# Side-chain replacements in a minibinder against YwnH

The target was YwnH, a putative bacterial phosphinothricin acetyltransferase. Its site combined a β-strand, the loops at either end of it and a neighbouring helix with hydrophobic side chains.

Target sequence: MTADTEPVSVEDRRQWFLNHSEKRPLYVKTDEDGNIYGWLSFETFYGRPAYNGTVEMSIYLNQDYRGKGLGSLFLQEAIDLAPSLGIRTLLAFIFGHNEASIRLFKKHGFETWGHLPRIAEMDGSRYDLDILGKEL

Starting minibinder, 90 residues: GDKLIKIVFPKPKGGSNPEEYLYYLARTIYTILKEYGIDVDKDELYKFKTYKDFKKKVEKILKKNGKNKAAWNAVTQILALFEAYFKANQ

Here is the predicted structure of the unmutated complex.
Amino acid sequence: MTADTEPVSVEDRRQWFLNHSEKRPLYVKTDEDGNIYGWLSFETFYGRPAYNGTVEMSIYLNQDYRGKGLGSLFLQEAIDLAPSLGIRTLLAFIFGHNEASIRLFKKHGFETWGHLPRIAEMDGSRYDLDILGKEL
Amino acid sequence: GDKLIKIVFPKPKGGSNPEEYLYYLARTIYTILKEYGIDVDKDELYKFKTYKDFKKKVEKILKKNGKNKAAWNAVTQILALFEAYFKANQ
Repeated sequence: MTADTEPVSVEDRRQWFLNHSEKRPLYVKTDEDGNIYGWLSFETFYGRPAYNGTVEMSIYLNQDYRGKGLGSLFLQEAIDLAPSLGIRTLLAFIFGHNEASIRLFKKHGFETWGHLPRIAEMDGSRYDLDILGKEL
Repeated sequence: GDKLIKIVFPKPKGGSNPEEYLYYLARTIYTILKEYGIDVDKDELYKFKTYKDFKKKVEKILKKNGKNKAAWNAVTQILALFEAYFKANQ
């Protein structure tokens, strides 16, 4: 749902997993049968004290669970949770061609705050990155 | 109903090895078991020095609670994640 939700290597996945803490946690979302179908992460933005109220939020939803309104419910749940972690600003980094995710985030009060052309590279191709932001 | 389960791992210190993460894996597994109504003594999960022995204990707990399919599914997926991501860096 957000950019770079599937790291390309095992080391990238390990570092992503290790970058979370009590104040910047990772959550997994399970269905009633215990199947993990999504991830929510809050990661430090920039790493300086002035930005402690600002986080990068990433949401992943398994493709088998998409198209059922679960993404909207999960995103709202994440927004509602964020203030309890001391978060005042949410940033979402979304590939510019991911129109569905951009529409979803805008529906929940995010706005485009930045556009970074061709900054991402995957499988030999360059991609634009949009930065969507929401004040809480 | 659906559940949102918090997972926390601290930043590693230089020279970390995979067994240093067993405490945090155990904490995560304990939390999942509790969320699905399986009460275990937390000391039963924190005393292992190897992943192999820890995994054997977890599997024994799941077998004792064999009707709890949701707990089984959630726990085994977290164990698979640990195996895939942390063991590959040995």

Binder residues 3 to 7 paired with the target strand through backbone hydrogen bonds to Leu26, Val28 and Thr30. The binder's fourth helix ran from the target's Asp33–Ile36 loop to its helical Val10, Arg13, Phe17 and Leu18.

Every structure and binding effect described here was computed rather than measured. Each variant was made from the incumbent, the best design up to that point, and all replacements were in the binder.

## Lys6Arg, Ile7Leu and Leu81Ile

Together these replacements were predicted to improve binding, and they were kept. Arg6 preserved lysine's salt bridge to target Glu22, and Ile81 still lay against target Phe17. Leu7 held the strand pairing and its contact with target Val28, but its side chain moved from the target's Phe17 to Leu26. A better fit of similar chemistry seemed likely, though no single replacement could be credited.

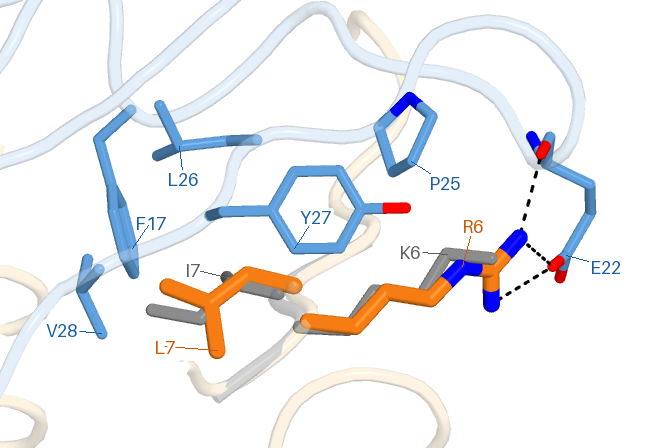
Lys6Arg and Ile7Leu near target Phe17, Glu22 and Leu26, with old side chains gray, new ones orange and target residues blue. Only one of the repeated predictions is pictured each time, with dashes for its possible hydrogen bonds; the discussion ignores those that don't recur across predictions.

## Tyr36Leu, Ala70Asn and Asn73Ser

This trio came out far behind in the prediction, with no reliable placement on the target. In the incumbent, Tyr36 hydrogen-bonded to target Thr30, while Ala70 and Asn73 met target Asp33. Leucine lacks a hydroxyl and serine has less reach than asparagine, so lost hydrogen bonds were a plausible cause.

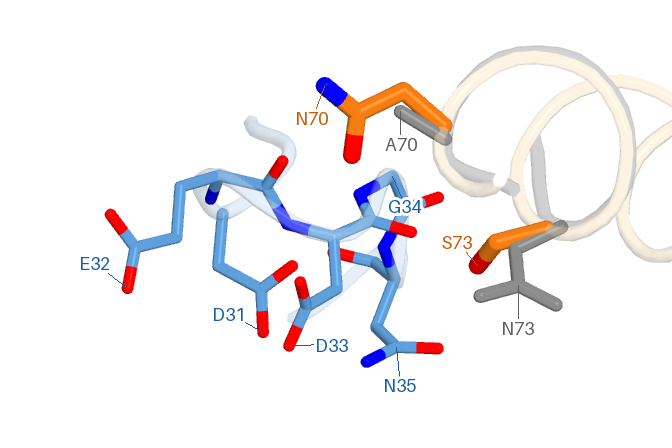
Ala70Asn and Asn73Ser near target Asp33 and Gly34, with the variant laid onto the incumbent's pose.

## Ile5Val, Arg6Leu and Asn73Asp

Computed binding went down sharply with these three replacements, and the complex became uncertain. Leucine could not reproduce Arg6's salt bridge to target Glu22. Aspartate, unlike asparagine, could not donate a hydrogen bond to the backbone of target Asp33, and that acidic loop may have repelled it.

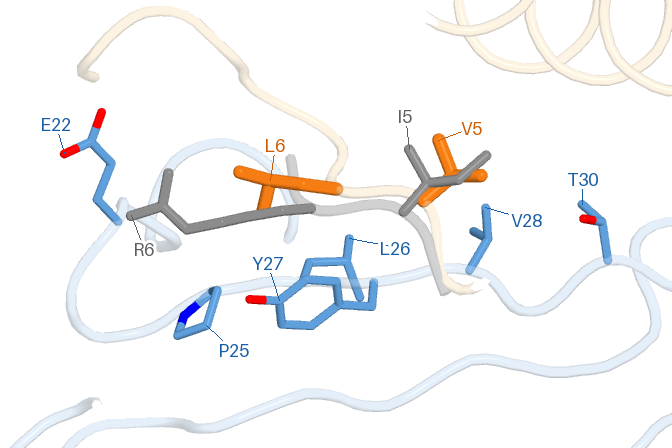
Ile5Val and Arg6Leu beside target Glu22, Tyr27 and Val28.

## Asp2Lys and Lys11Tyr

The pair underperformed badly in silico. Asp2 had rested against target Thr30 and Tyr37, hydrogen-bonding to the latter, whereas Lys2 reached only target Asp31. Tyr11 gave up lysine's contact with target Asn19 and merely grazed target Leu18. Both binder loops thus lost contacts, and either could have mattered.

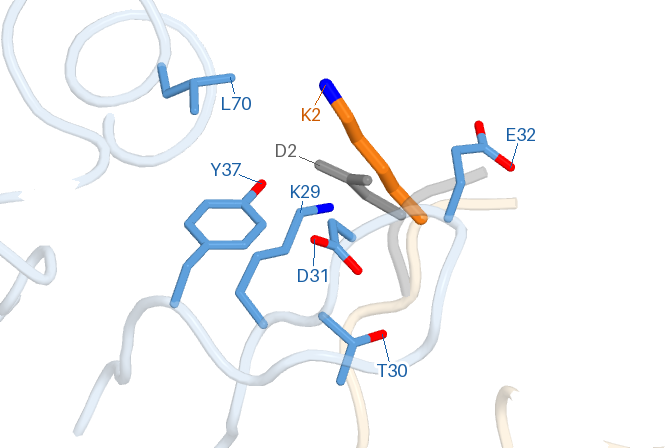
Asp2Lys among target Thr30, Asp31 and Tyr37.

## Tyr36Leu and Asn89Asp

These two replacements were predicted to impair binding. Leu36 lost the hydrogen bond to target Thr30, the binder shifted, and its Val8 left target Ser21. Position 89 had no stable contact in either form, making the missing tyrosine the likelier cause.

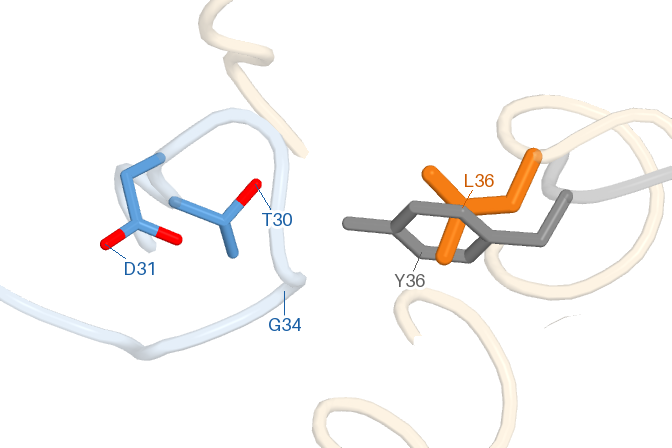
Tyr36Leu near target Thr30, Asp31 and Gly34.

## Asp2Glu and Ala84Leu

With this pair, the variant fell far behind in the prediction and had no dependable binding arrangement. Glutamate kept Asp2's charge, but its extra length may have spoiled the hydrogen bond to target Tyr37. Alternatively, leucine may have crowded position 84, where alanine had made no lasting target contact.

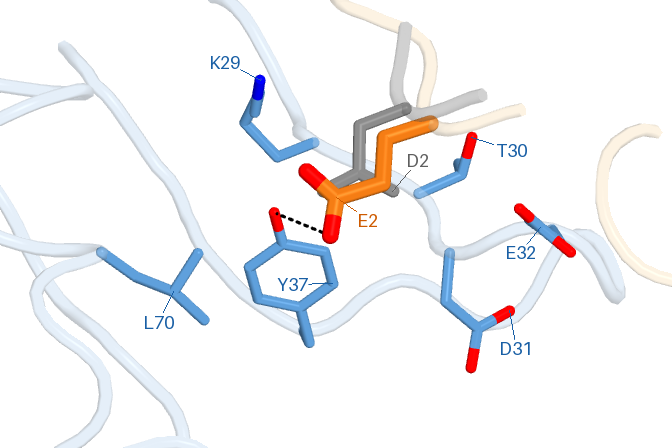
Asp2Glu beside target Thr30, Glu32 and Tyr37.

## Arg6Glu and Leu7Asn

This combination was predicted to impair binding severely, leaving no trustworthy model of the complex. The charge reversal put an acid where Arg6 had paired with target Glu22, and a polar amide replaced the leucine that had nestled against target Leu26 and Val28. Either mismatch could have unsettled the strand pairing.

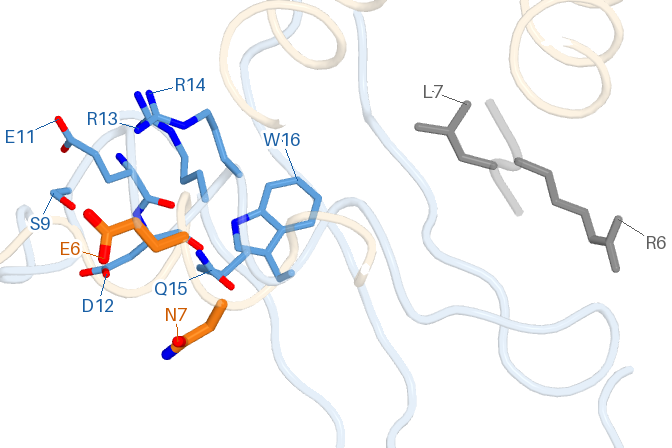
Arg6Glu and Leu7Asn, with the variant laid onto the incumbent's pose and target Arg13, Arg14 and Trp16 among the residues drawn.

## Leu4Met, Leu7Gln and Tyr36Gln

Computed binding dropped steeply for this variant, which could not be placed with confidence. Leu4 had lain against target Tyr27 and Glu77, and Tyr36 had bonded to target Thr30. Position 7 again turned polar opposite hydrophobic partners, a likely cost that could not be separated from the other two.

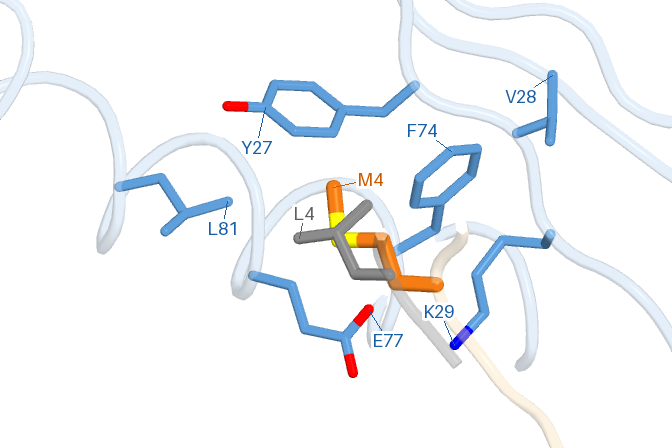
Leu4Met near target Tyr27, Phe74 and Glu77.

## Phe9Met and Asn73Thr

The two replacements underperformed the incumbent in silico. Phe9 had touched the target's Phe17 and Leu18 and formed backbone hydrogen bonds with its Asn19 and His20; Met9 only brushed target Leu26. Thr73 stayed against the target loop at Gly34 and Asn35 but lost the bond to its Asp33 backbone, perhaps for lack of reach.

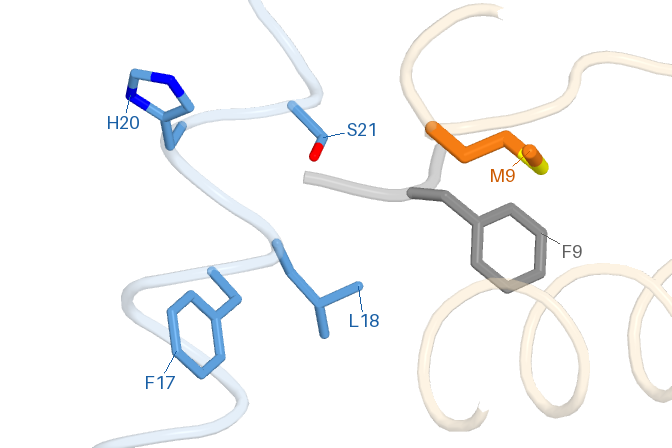
Phe9Met near target Phe17, Leu18 and His20.

## Tyr21Ile and Tyr85Leu

This pair came out ahead in the prediction and was carried forward. Tyr85 had contacted the target's Arg14 and Leu18; Leu85 added its Val10 and Phe17, plus a backbone hydrogen bond to Arg14. Binder Ile81 and Ala84 also reached target Val10, suggesting that the smaller side chain let the helices settle together. Position 21 had no persistent target contact before or after, although an indirect contribution remained possible.

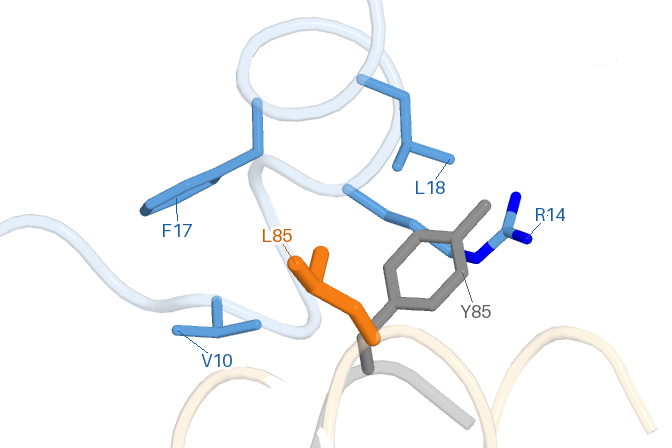
Tyr85Leu among target Val10, Arg14, Phe17 and Leu18.

## Ile78Met

Computed binding went up with Ile78Met alone, and the variant became the incumbent. Isoleucine had only skimmed target Val28 and Ile36, whereas methionine settled against both. Its longer, flexible chain probably bridged a hydrophobic gap that branched isoleucine could not. Nearby, binder Gln77 traded a hydrogen bond to the target's Gly34 backbone for one to its Asn35.

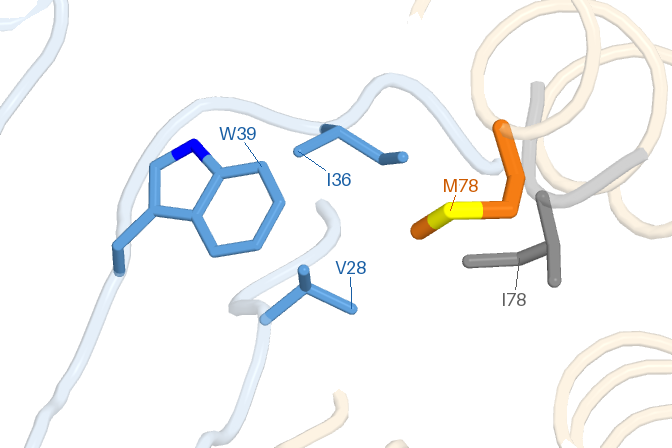
Ile78Met beside target Val28, Ile36 and Trp39.

## Gly1Ala

Gly1Ala was predicted to impair binding. Both residues made only glancing contact with target Asp31 and Glu32. Binder Met78 lost contact with target Ile36, but nothing at the replaced position explained the result.

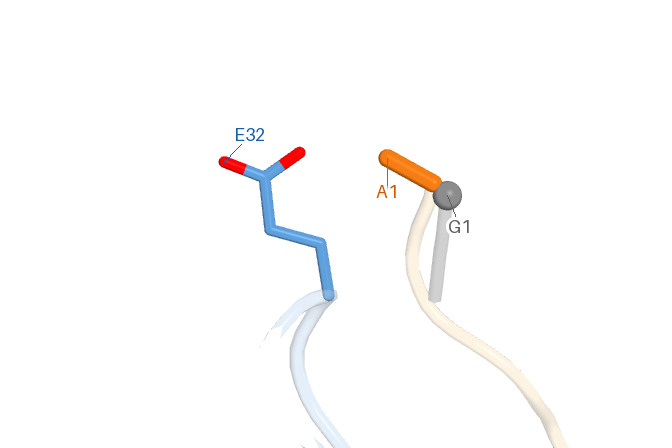
Gly1Ala near target Glu32.

## Phe9Pro and Trp72Lys

The pair left computed binding about level and was not adopted. Phe9 had no stable target contact in this incumbent, while Pro9 met target Leu18 and His20; position 72 stayed off the interface. Binder Tyr24 gained a hydrogen bond to the target's Phe17 backbone, but Met78 lost target Ile36, so gains and losses may have cancelled.

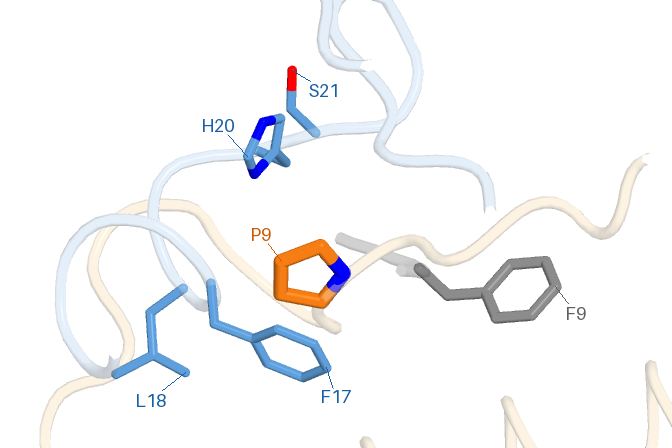
Phe9Pro near target Leu18, His20 and Ser21.

## Asn17Glu, Glu20Gln and Asp53Gly

These replacements made no appreciable difference in silico, and the incumbent stayed. All lay in the binder's first or third helix without lasting target contacts, which probably explained why the altered charges were tolerated.

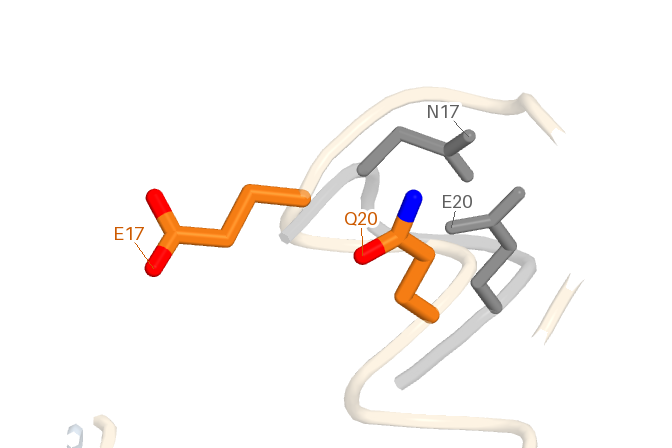
Asn17Glu and Glu20Gln, with no target residue close enough to draw.

## Val8Ala, Tyr36Leu and Asn73Glu

This variant trailed far behind in the prediction. Leu36 again lost the bond to target Thr30. Glu73 touched target Asn35 in place of Gly34 and, lacking a side-chain donor, lost the bond to the target's Asp33 backbone. Position 8 engaged nothing steadily in either form, so the missing hydrogen bonds were the likelier explanation.

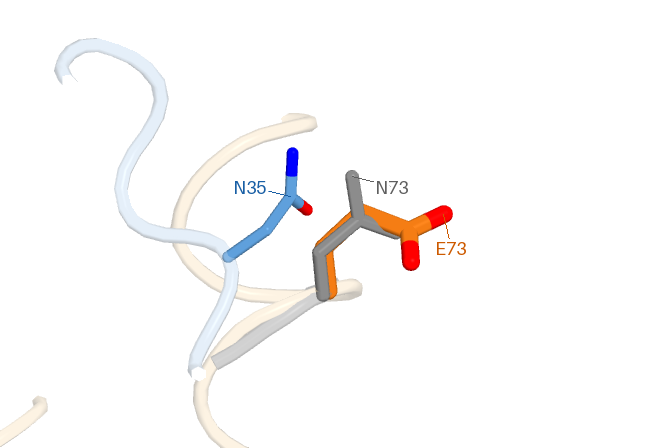
Asn73Glu near target Asn35, with the old binder laid onto the new pose.

## Lys3Gln, Ile5Leu and Leu7Met

Together these were predicted to impair binding greatly, and no convincing complex emerged. The original residues had made the backbone bonds to target Thr30, Val28 and Leu26, respectively. The new ones could in principle do likewise, which suggested that side-chain shape and strand preference also supported the pairing.

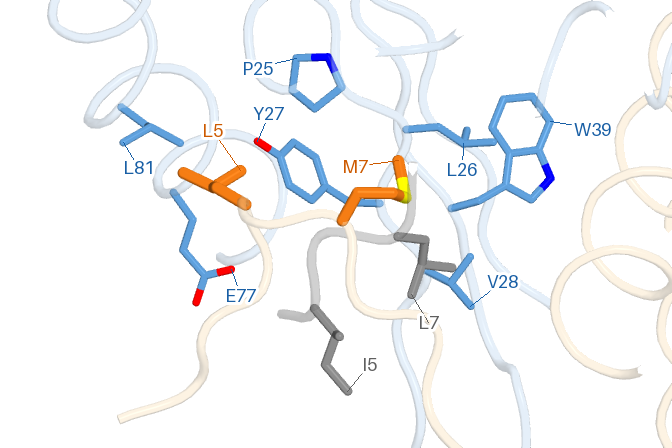
Ile5Leu and Leu7Met near target Leu26, Val28 and Trp39.

## Val8Pro, Asn17Glu and Ala88Pro

This trio outperformed the incumbent in silico and was kept. None of the positions held a stable target contact before or after, but binder Ile5 gained packing with target Val28, and Phe9 with target Ser21 and Glu22. Proline restricts the backbone and may have steadied the loops, though the contacts offered no direct explanation.

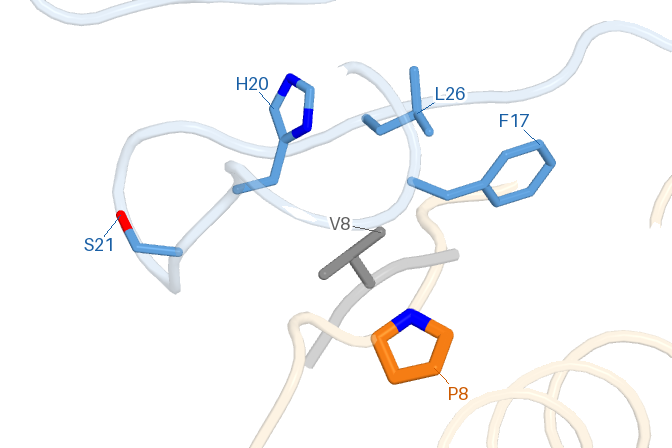
Val8Pro near target His20, Ser21 and Leu26.

## Lys3Arg, Phe9Leu and Tyr24Trp

Computed binding went down with this set. Arg3 and Leu9 retained their predecessors' contacts. Trp24 lay against target Phe17 and His20 but lost tyrosine's hydrogen bond to the Phe17 backbone. Binder Met78 and Leu85 also parted from target Phe17 and Val10, respectively, perhaps because the larger ring disturbed the packing.

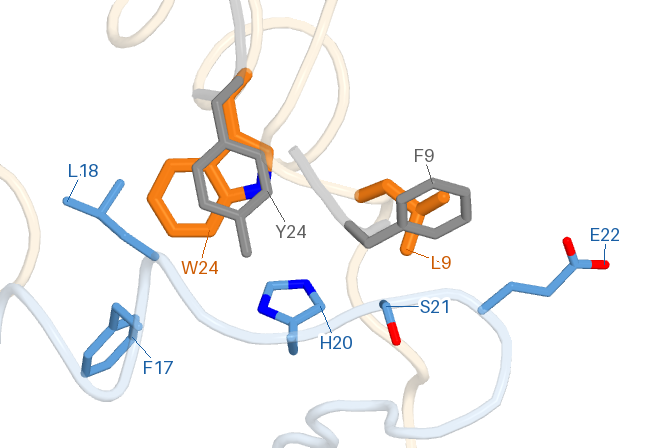
Phe9Leu and Tyr24Trp near target Phe17, His20 and Glu22.

## Glu20Gln

Glu20Gln roughly tied with the incumbent in the prediction and was not retained. Neither the acid nor the amide engaged the target steadily. Binder Met78 lost contact with target Val28 at no evident cost.

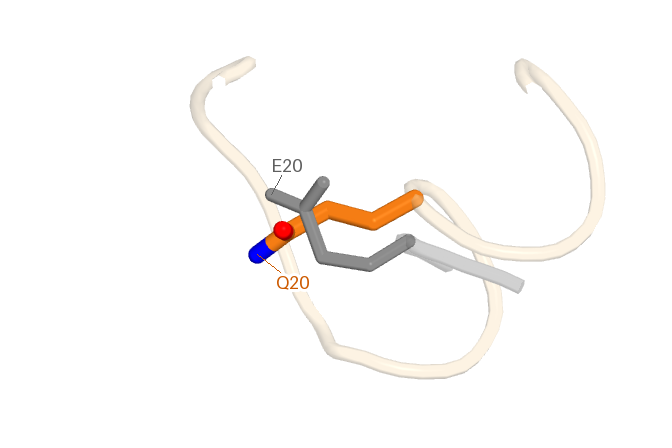
Glu20Gln, with no target residue near enough to show.

## The resulting design

The best design carried Lys6Arg, Ile7Leu, Val8Pro, Asn17Glu, Tyr21Ile, Ile78Met, Leu81Ile, Tyr85Leu and Ala88Pro. It came out far ahead of the start in the prediction, with a confidently modelled interface.

Final sequence: GDKLIRLPFPKPKGGSEPEEILYYLARTIYTILKEYGIDVDKDELYKFKTYKDFKKKVEKILKKNGKNKAAWNAVTQMLAIFEALFKPNQ

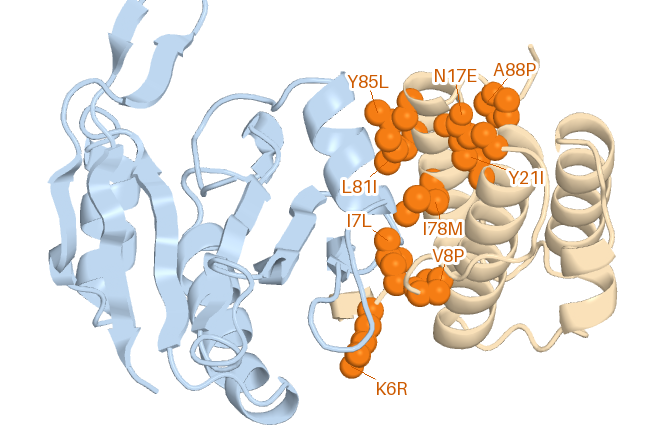
The final complex, with the target pale blue, the binder pale orange and side chains that differ from the start as orange spheres.

## What the predictions favored

The predictions favored a binder strand paired with target Leu26–Thr30, with hydrophobic Leu4, Ile5 and Leu7 and a positive residue at position 6 near target Glu22. On the fourth helix, they favored nonpolar side chains of suitable reach around target Phe17: Met78 extending to target Val28 and Ile36, and Leu85 against the target helix, alongside Ile81, Phe82 and Phe86. Only Met78's benefit was shown in isolation. Loop prolines at positions 8 and 88 accompanied a further gain.

The polar residues to preserve were Asp2, Tyr24, Tyr36 and Asn73, which hydrogen-bonded to target Tyr37, Phe17, Thr30 and Asp33, respectively; binder Gln77 also bonded to the target loop but was never varied. Every variant that altered one of those four fell behind, although each carried other replacements too. With the same caveat, the predictions argued against removing the positive charge at position 6, making position 7 polar, or placing an acid at position 73 beside the target's acidic loop.